Substitutions in a minibinder against a VRR-NUC domain-containing protein

The target is a VRR-NUC domain-containing protein, or possibly one domain of it. The site comprises largely hydrophobic strands, an adjacent helix and nearby loops.

Target sequence: MTEAQLQQQMVIEFRNNYKGLIFAVPNGGSRNPIEAKNLKLTGSLAGVSDLIVIQQNRIIFVEVKIEKGIQSDAQIKFQNNVELLGFDYFLVRSLEEFKAIL

Starting binder sequence: GKSLEQLRMEYAVELYYLLQELNEYQEEAEEYMAEYKELKGESKGDKKEIKLSKDLAKYYEREAKRTFKRAKKVAKKMRKELKEQEKKENQ

Predicted complex (target, then binder):
């Protein structure tokens, strides 16, 4: 299972079974060099979380990793800044972990 | 007026972009500070290069601090407006 497949499962699970909004944050991914350059020029990539979940009383930043994945230095900085502002940030590695934070 | 859901989404997007901008400024500041320390420690760069790397590190540190203050202000505004809108919708 890839991170993208796991992320898709989380989005489907949320939209089917939970109230609120969920949306994926655009990443530079496996795009051609022109698209990757444009994403960097728009500032839409470095270290930001994969998902934003909006529930009635909270905004949650969610990073999705598979078993072997670890946070980059940029992702750790993003988490620190999110938490300094008083928002929740979670790293999840399974659909079960994602459901547990909801 | 805007719904509670619309306000939350708009603030989440704004905060997302401010946090991304902050990360970028912090990375630039760290890169130029490392360059400054390397040039100064080895006495390899001329005085203009050493001064430029130091000035750029300071510039990006200042921009990072300014961006964080903006994010903090937006977060406070969000919490206030969401509370007020929640009261209206629960009335």
């Amino acid at each position: 299972m890839t991170e993208a497949q796991l992320q898709q499962q989380m989005v489907i699970e949320f939209r089917n079974n939970y109230k609120g909004l969920i949306f994926a944050v655009p990443n530079g991914g496996s795009r051609n060099p022109i698209e990757a350059k444009n994403l960097k020029l728009t500032g839409s990539l470095a270290g930001v979380s994969d998902l934003i979940v909006i529930q009635q009383n909270r905004i949650i930043f969610v990073e999705v990793k598979i078993e072997k994945g670890i946070q980059s230095d940029a992702q750790i900085k993003f988490q620190n800044n999110v938490e300094l502002l008083g928002f929740d940030y979670f790293l999840v590695r399974s659909l079960e972990e994602f459901k547990a934070i909801l | 007026g805007k719904s509670l859901e619309q306000l939350r989404m708009e603030y989440a997007v704004e905060l997302y972009y401010l946090l991304q901008e902050l990360n970028e400024y912090q990375e630039e500041a760290e890169e130029y500070m490392a360059e400054y320390k390397e040039l100064k420690g080895e006495s390899k760069g001329d005085k203009k290069e050493i001064k430029l790397s130091k000035d750029l590190a300071k510039y990006y540190e200042r921009e990072a601090k300014r961006t964080f203050k903006r994010a903090k202000k937006v977060a406070k505004k969000m919490r206030k407006e969401l509370k007020e809108q929640e009261k209206k919708e629960n009335q």

The 91-residue minibinder lays its first helix across the target's strands and helix, while its second helix meets target Leu84, Leu85 and Phe87. All structures and binding effects described here are computed predictions rather than measurements. Each step applies script-chosen substitutions to the binder that is the running best, initially the starting design, and only predicted improvements are carried forward.

Step 1 combines p.Ala12Lys and p.Gln20Ile in the first helix, where the original residues touch target Ile59 and Val48, respectively. The variant is dropped, as it is predicted to bind far worse. No reliable pose emerges. Burying a charged lysine against a hydrophobic strand is a plausible cause, although the substitutions cannot be separated.

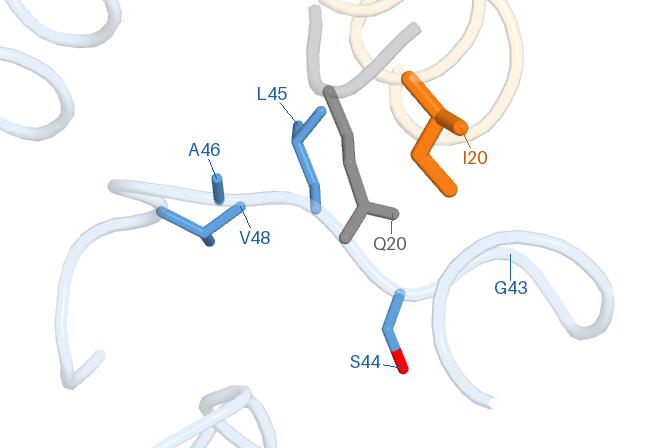
The p.Gln20Ile substitution near target Ser44, Leu45 and Val48, with the old side chain gray, the new one orange and target residues blue. These views use one predicted model apiece and draw its polar contacts as dashes; the description keeps to bonds found in a majority of the models.

Step 2 introduces p.Arg79Tyr in the second helix, where arginine hydrogen-bonds to the backbone of target Leu85 and rests against Phe87. Predicted affinity is much lower than that of the running best. The variant cannot be placed confidently; a rigid ring may be a poor replacement for the long, flexible arginine at the end of the target helix.

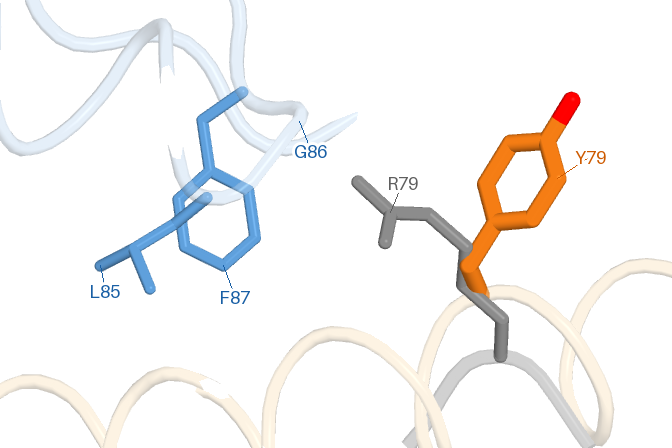
The p.Arg79Tyr substitution beside target Leu85, Gly86 and Phe87.

Step 3 pairs p.Leu22Asn with p.Glu27Leu in the first helix. The original leucine contacts target Asn81, and the glutamate grazes Ala74 and Lys77. Relative to the running best, modelled binding is about unchanged, so neither is kept. Binder Asn22 hydrogen-bonds to target Asn81 and binder Leu27 meets target Ala74, but binder Gln26 loses its own bond to Asn81. Gains and losses may cancel.

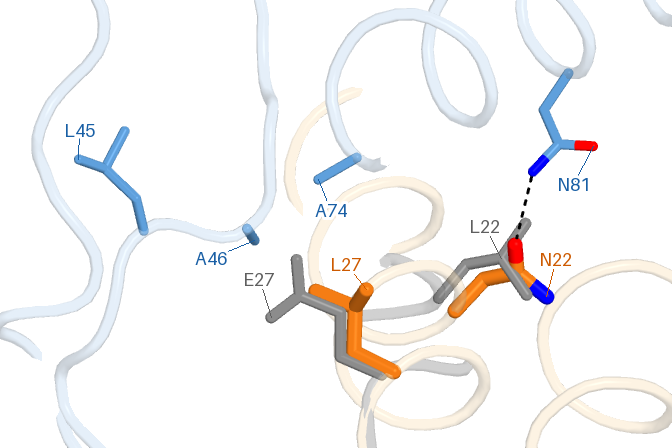
The p.Leu22Asn and p.Glu27Leu substitutions near target Ala74 and Asn81, with the old binder superposed on the new pose.

Step 4 makes p.Glu5Arg in the first helix and p.Ala75Leu in the second, replacing residues that touch target Leu21 and Phe87, respectively. For this variant, the prediction is that binding deteriorates sharply. Its placement is uncertain, and either the charge reversal or crowding by leucine could be responsible.

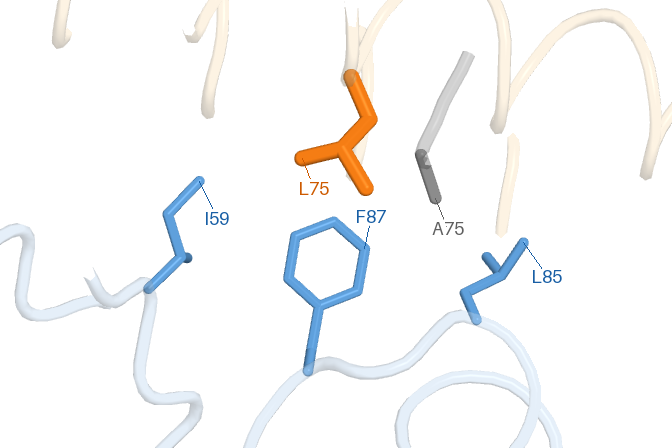
The p.Ala75Leu substitution near target Ile59, Leu85 and Phe87.

Step 5 applies p.Arg79Val to the arginine that contacts target Leu85 and Phe87. The variant is discarded, with binding computed to be worse. It yields no dependable pose. Since both a large ring and a short branched side chain fare poorly, arginine's reach or charge may matter here.

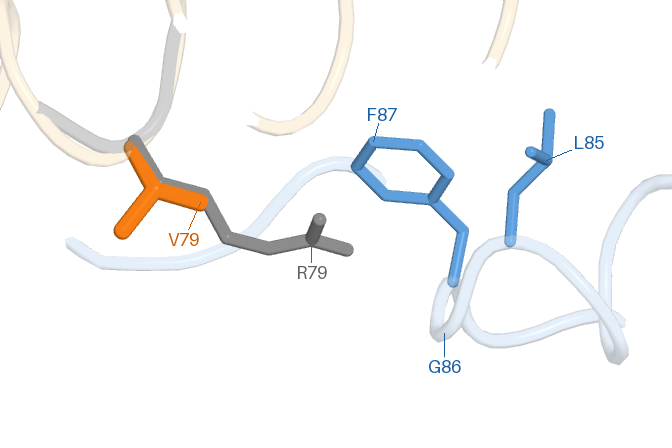
The p.Arg79Val substitution beside target Leu85 and Phe87, with the variant superposed on the earlier pose.

Step 6 combines p.Asn23Phe and p.Lys72Trp. The first-helix asparagine hydrogen-bonds to target Asn81 and the Ala74 backbone and lies against Phe78, while the second-helix lysine only brushes Leu85. Affinity is predicted to be far lower than for the running best. No clear arrangement results; phenylalanine may be too bulky against the target helix, but this step does not isolate it.

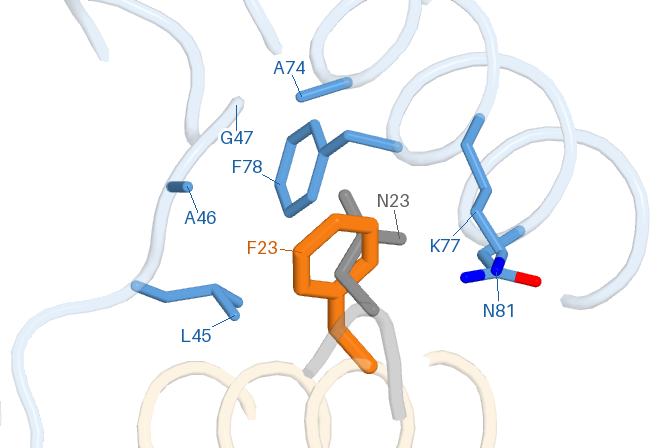
The p.Asn23Phe substitution among target Ala74, Lys77, Phe78 and Asn81.

Step 7 pairs p.Leu19Glu with p.Arg79His. The first-helix leucine sits among target Phe61, Phe78, Asn81 and Leu85, and the arginine meets Leu85 and Phe87. Relative to the running best, predicted binding deteriorates greatly. The new contacts are unresolved. A carboxylate in this mostly hydrophobic pocket is probably costly, though losing the arginine may also contribute.

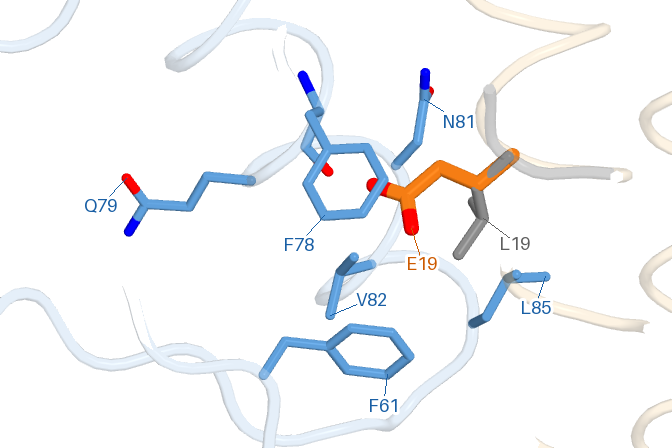
The p.Leu19Glu substitution among target Phe61, Phe78 and Leu85, with the variant superposed on the earlier pose.

Step 8 makes p.Tyr16Ala and p.Gln20Val in the first helix, where tyrosine covers target Val25, Val48 and Ile52, and glutamine also touches Val48. For this variant, binding is expected to deteriorate. The model offers no trustworthy pose, but shrinking tyrosine to alanine plausibly leaves a gap over the strands.

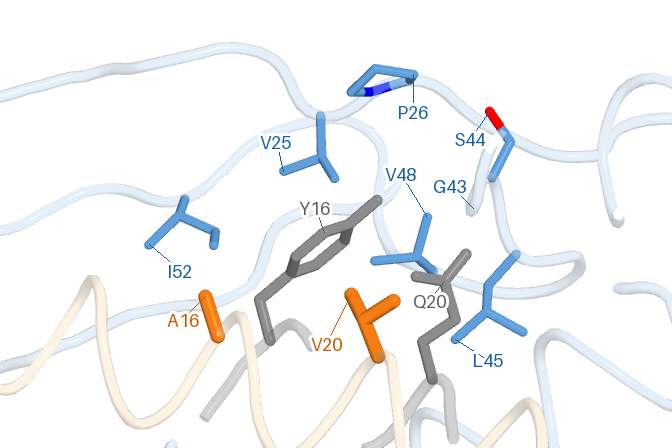
The p.Tyr16Ala and p.Gln20Val substitutions near target Val25, Val48 and Ile52.

Step 9 introduces p.Ala12Tyr and p.Phe68Tyr. The alanine faces target Ile59, and the second-helix phenylalanine leans on Leu84 and Leu85. The variant is dropped, since it binds far worse in the prediction. Its position is poorly defined. A ring may not fit at binder position 12, or the added hydroxyl at 68 may suit the target leucines badly.

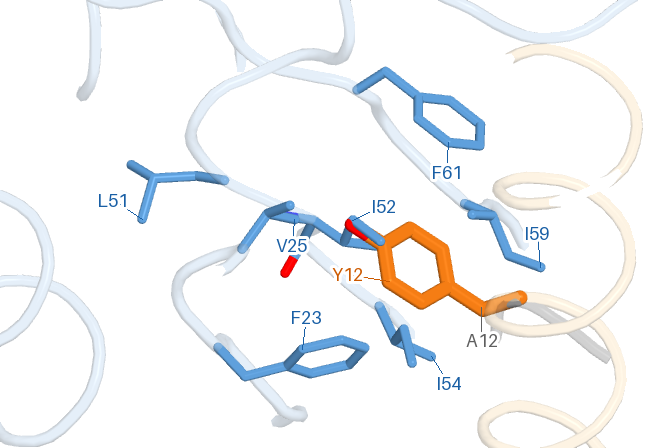
The p.Ala12Tyr substitution near target Phe23, Ile52, Ile54 and Ile59, with the variant superposed on the earlier pose.

Step 10 combines p.Tyr16Met and p.Lys72Trp, replacing the tyrosine over target Val25, Val48 and Ile52 and the lysine at the edge of Leu85. Computed affinity is similar to that of the running best, which stays in place. Methionine retains only target Ile52, while tryptophan settles against Leu85. Either both are tolerated or one offsets the other, and the result points toward p.Asn23Phe as the likelier problem in step 6.

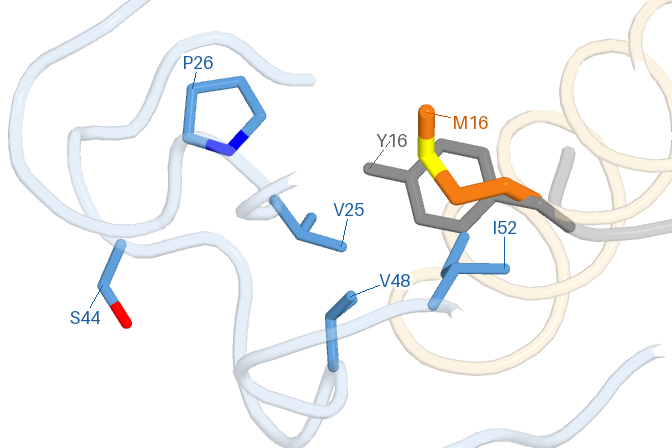
The p.Tyr16Met substitution beside target Val25, Val48 and Ile52.

Step 11 pairs p.Ala12Ile with p.Glu27Asp. The alanine contacts target Ile59, whereas the glutamate scarcely reaches Ala74 and Lys77. Relative to the running best, modelled binding deteriorates. No convincing pose is found. Lysine, tyrosine and isoleucine at binder position 12 all accompany losses, suggesting limited room, although none is tested alone.

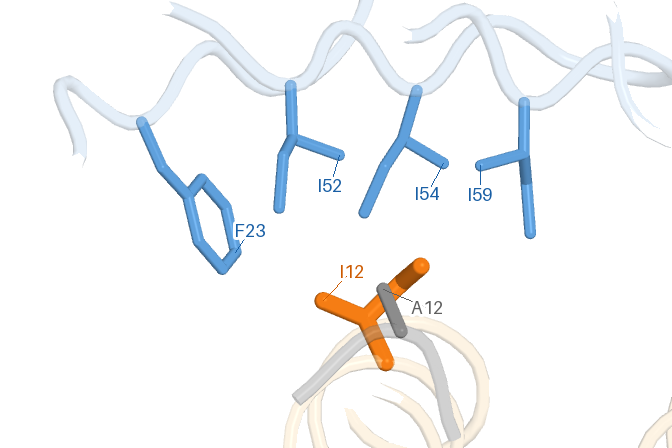
The p.Ala12Ile substitution among target Phe23, Ile52, Ile54 and Ile59.

Step 12 makes p.Glu24Asp, at a first-helix position without persistent target contact, and p.Ala71Ile, where the second helix touches target Leu85. For this variant, binding is predicted to weaken. The complex is too uncertain to assign contacts. Isoleucine may crowd the target, or aspartate may destabilize the binder helix.

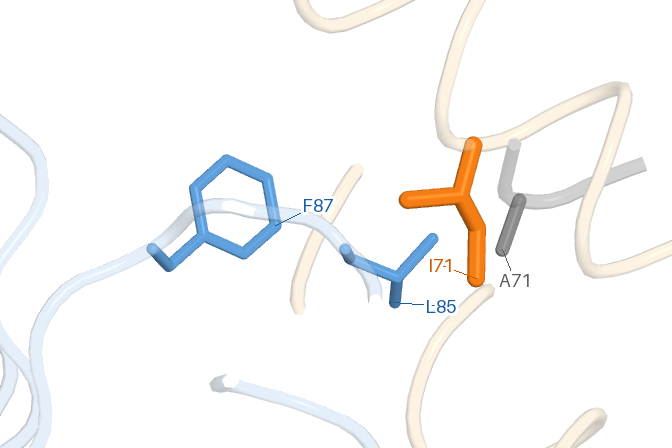
The p.Ala71Ile substitution beside target Leu85 and Phe87.

Step 13 introduces p.Gln20Val and p.Glu28Lys in the first helix. The glutamine touches target Val48, and the glutamate has no stable target partner. The variant brings no clear predicted gain or loss and is set aside. Valine preserves the Val48 contact and lysine remains unengaged, which suggests that p.Tyr16Ala drives the loss in step 8.

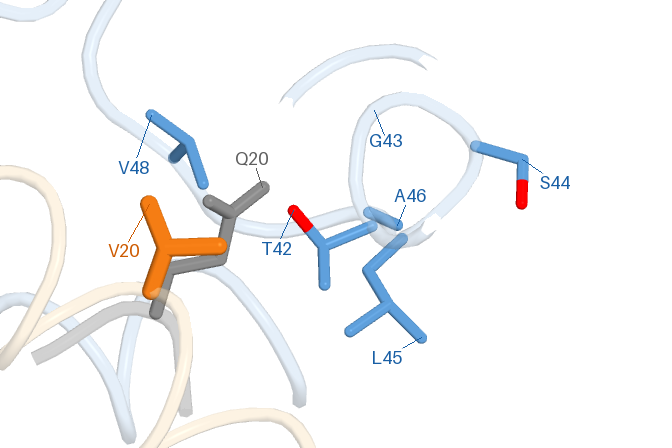
The p.Gln20Val substitution near target Ser44, Leu45 and Val48.

Step 14 combines p.Arg8Tyr and p.Met9Val early in the first helix. Arginine touches target Ile54 and Gln56 and hydrogen-bonds to the latter's backbone; methionine lies on Leu21 and Phe23. Predicted affinity is higher, and this variant becomes the running best. Tyrosine spreads over target Ile54, Asn57, Arg58 and Ile59 and hydrogen-bonds to the Asn57 backbone, while valine meets Ile54. A ring with a polar tip seems suited to this junction of strand and loop, but the smaller valine may share the credit.

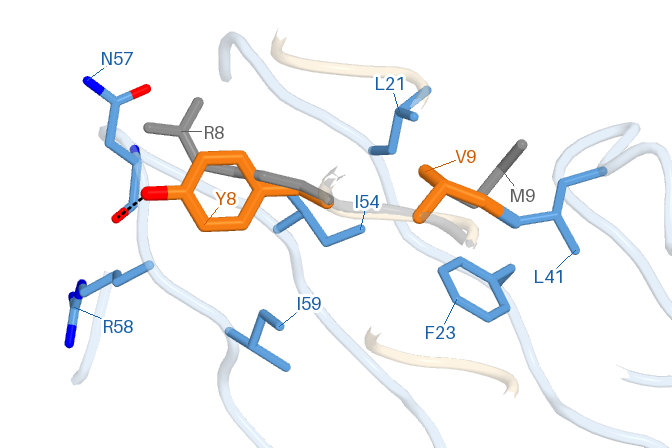
The p.Arg8Tyr and p.Met9Val substitutions near target Phe23, Ile54, Asn57 and Ile59, with the old binder superposed on the new pose.

Step 15 applies p.Ala75Val to the second-helix alanine facing target Phe87. Relative to the running best, computed binding improves, and the substitution is carried forward. Valine reaches both target Leu85 and Phe87, probably filling a small hydrophobic space that the leucine of step 4 may overfill. Binder Arg79 loses its hydrogen bond to the target Leu85 backbone, so that bond appears dispensable in this design.

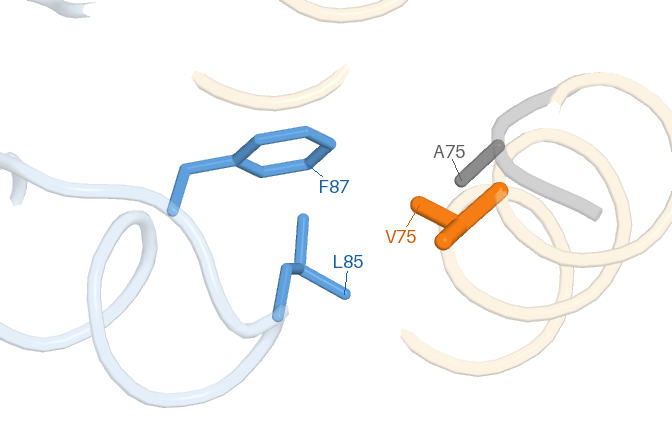
The p.Ala75Val substitution beside target Leu85 and Phe87.

Step 16 pairs p.Val9Trp with p.Lys72Phe. In the running best, the valine contacts target Phe23 and Ile54, and the lysine skims Leu85. For this variant, binding is expected to deteriorate, so neither is retained. Tryptophan touches target Leu21 and Phe23 but leaves Ile54, and phenylalanine rests on Leu85. These contacts do not readily explain the loss, though bulk at binder position 9 may contribute.

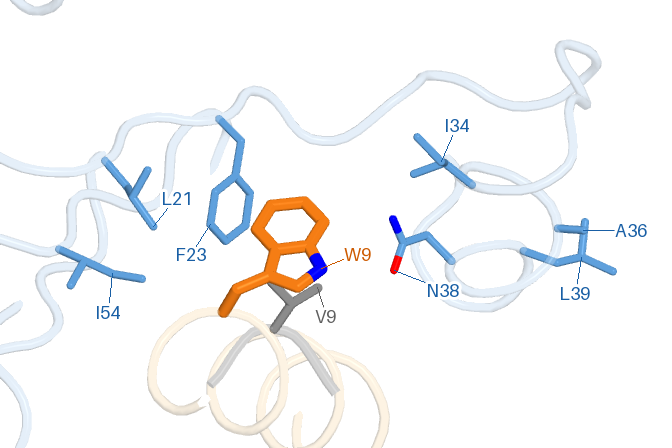
The p.Val9Trp substitution near target Leu21, Phe23 and Ile54.

Step 17 makes p.Asn23Ile. The asparagine now hydrogen-bonds to the backbones of target Ala74 and Phe78 and lies against Lys77 and Phe78. The variant shows neither gain nor loss in modelled binding and is not adopted. Isoleucine keeps the packing without the hydrogen bonds. Binder Gln20 and Gln26 gain contacts with target Leu45 and Lys77, respectively, while binder Leu19 loses target Phe61. The rearranged packing may compensate for the missing bonds.

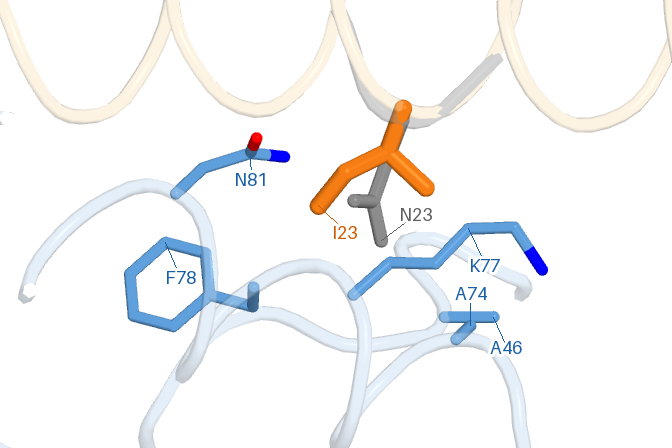
The p.Asn23Ile substitution near target Ala74, Lys77 and Phe78, with the old binder superposed on the new pose.

Step 18 combines p.Gln20Lys and p.Glu27Ile. In the running best, the glutamine only grazes target Phe78 and the glutamate makes no lasting contact. Predicted affinity is higher, and both are kept. Lysine forms a salt bridge with target Asp50 and lies along Phe78, while isoleucine meets Ala74. Binder Tyr16 gains a hydrogen bond to target Asn27, and binder Asn23 loses its bond to the target Phe78 backbone. Charge pairing and added hydrophobic contact may both help, but neither is isolated.

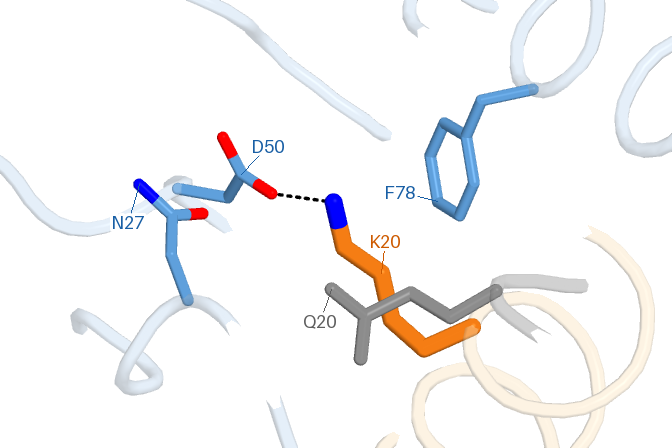
The p.Gln20Lys substitution among target Asn27, Asp50 and Phe78.

The overall best design carries p.Arg8Tyr, p.Met9Val, p.Gln20Lys, p.Glu27Ile and p.Ala75Val. Its interface is modelled with confidence, and it is predicted to bind far better than the starting design.

Final binder sequence: GKSLEQLYVEYAVELYYLLKELNEYQIEAEEYMAEYKELKGESKGDKKEIKLSKDLAKYYEREAKRTFKRAKKVVKKMRKELKEQEKKENQ

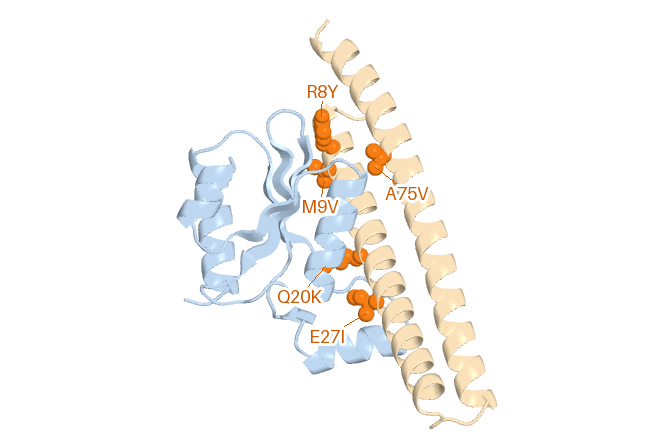
The whole final complex, with the target pale blue, the binder pale orange and side chains that differ from the start as orange spheres.

The predictions favor a closely fitted hydrophobic center with polar contacts around it. Binder Leu19 occupies the pocket lined by target Phe61, Phe78, Val82 and Leu85. Binder Tyr16 covers the strands and hydrogen-bonds to target Asp50 and Asn27, although methionine is tolerated there in one pairing. Binder Val9, Ala12 and Val13 fit against target Phe23, Ile52 and Ile59, while binder Leu15, Phe68, Ala71, Val75 and Met78 surround target Leu85 and Phe87. Valine at 75 is the only gain shown in isolation.

Around this center, the predictions favor binder tyrosine at 8 together with valine at 9, and lysine at 20, facing target Asp50, together with isoleucine at 27. Binder position 23 accepts a medium-sized asparagine or isoleucine, and Arg79 is best retained, although the final contacts do not explain why. They argue against anything larger than alanine at binder positions 12 and 71, a charge at 19, alanine at 16, bulky rings at 9 and 23, and leucine at 75, with the caution that each of these is inferred from paired substitutions.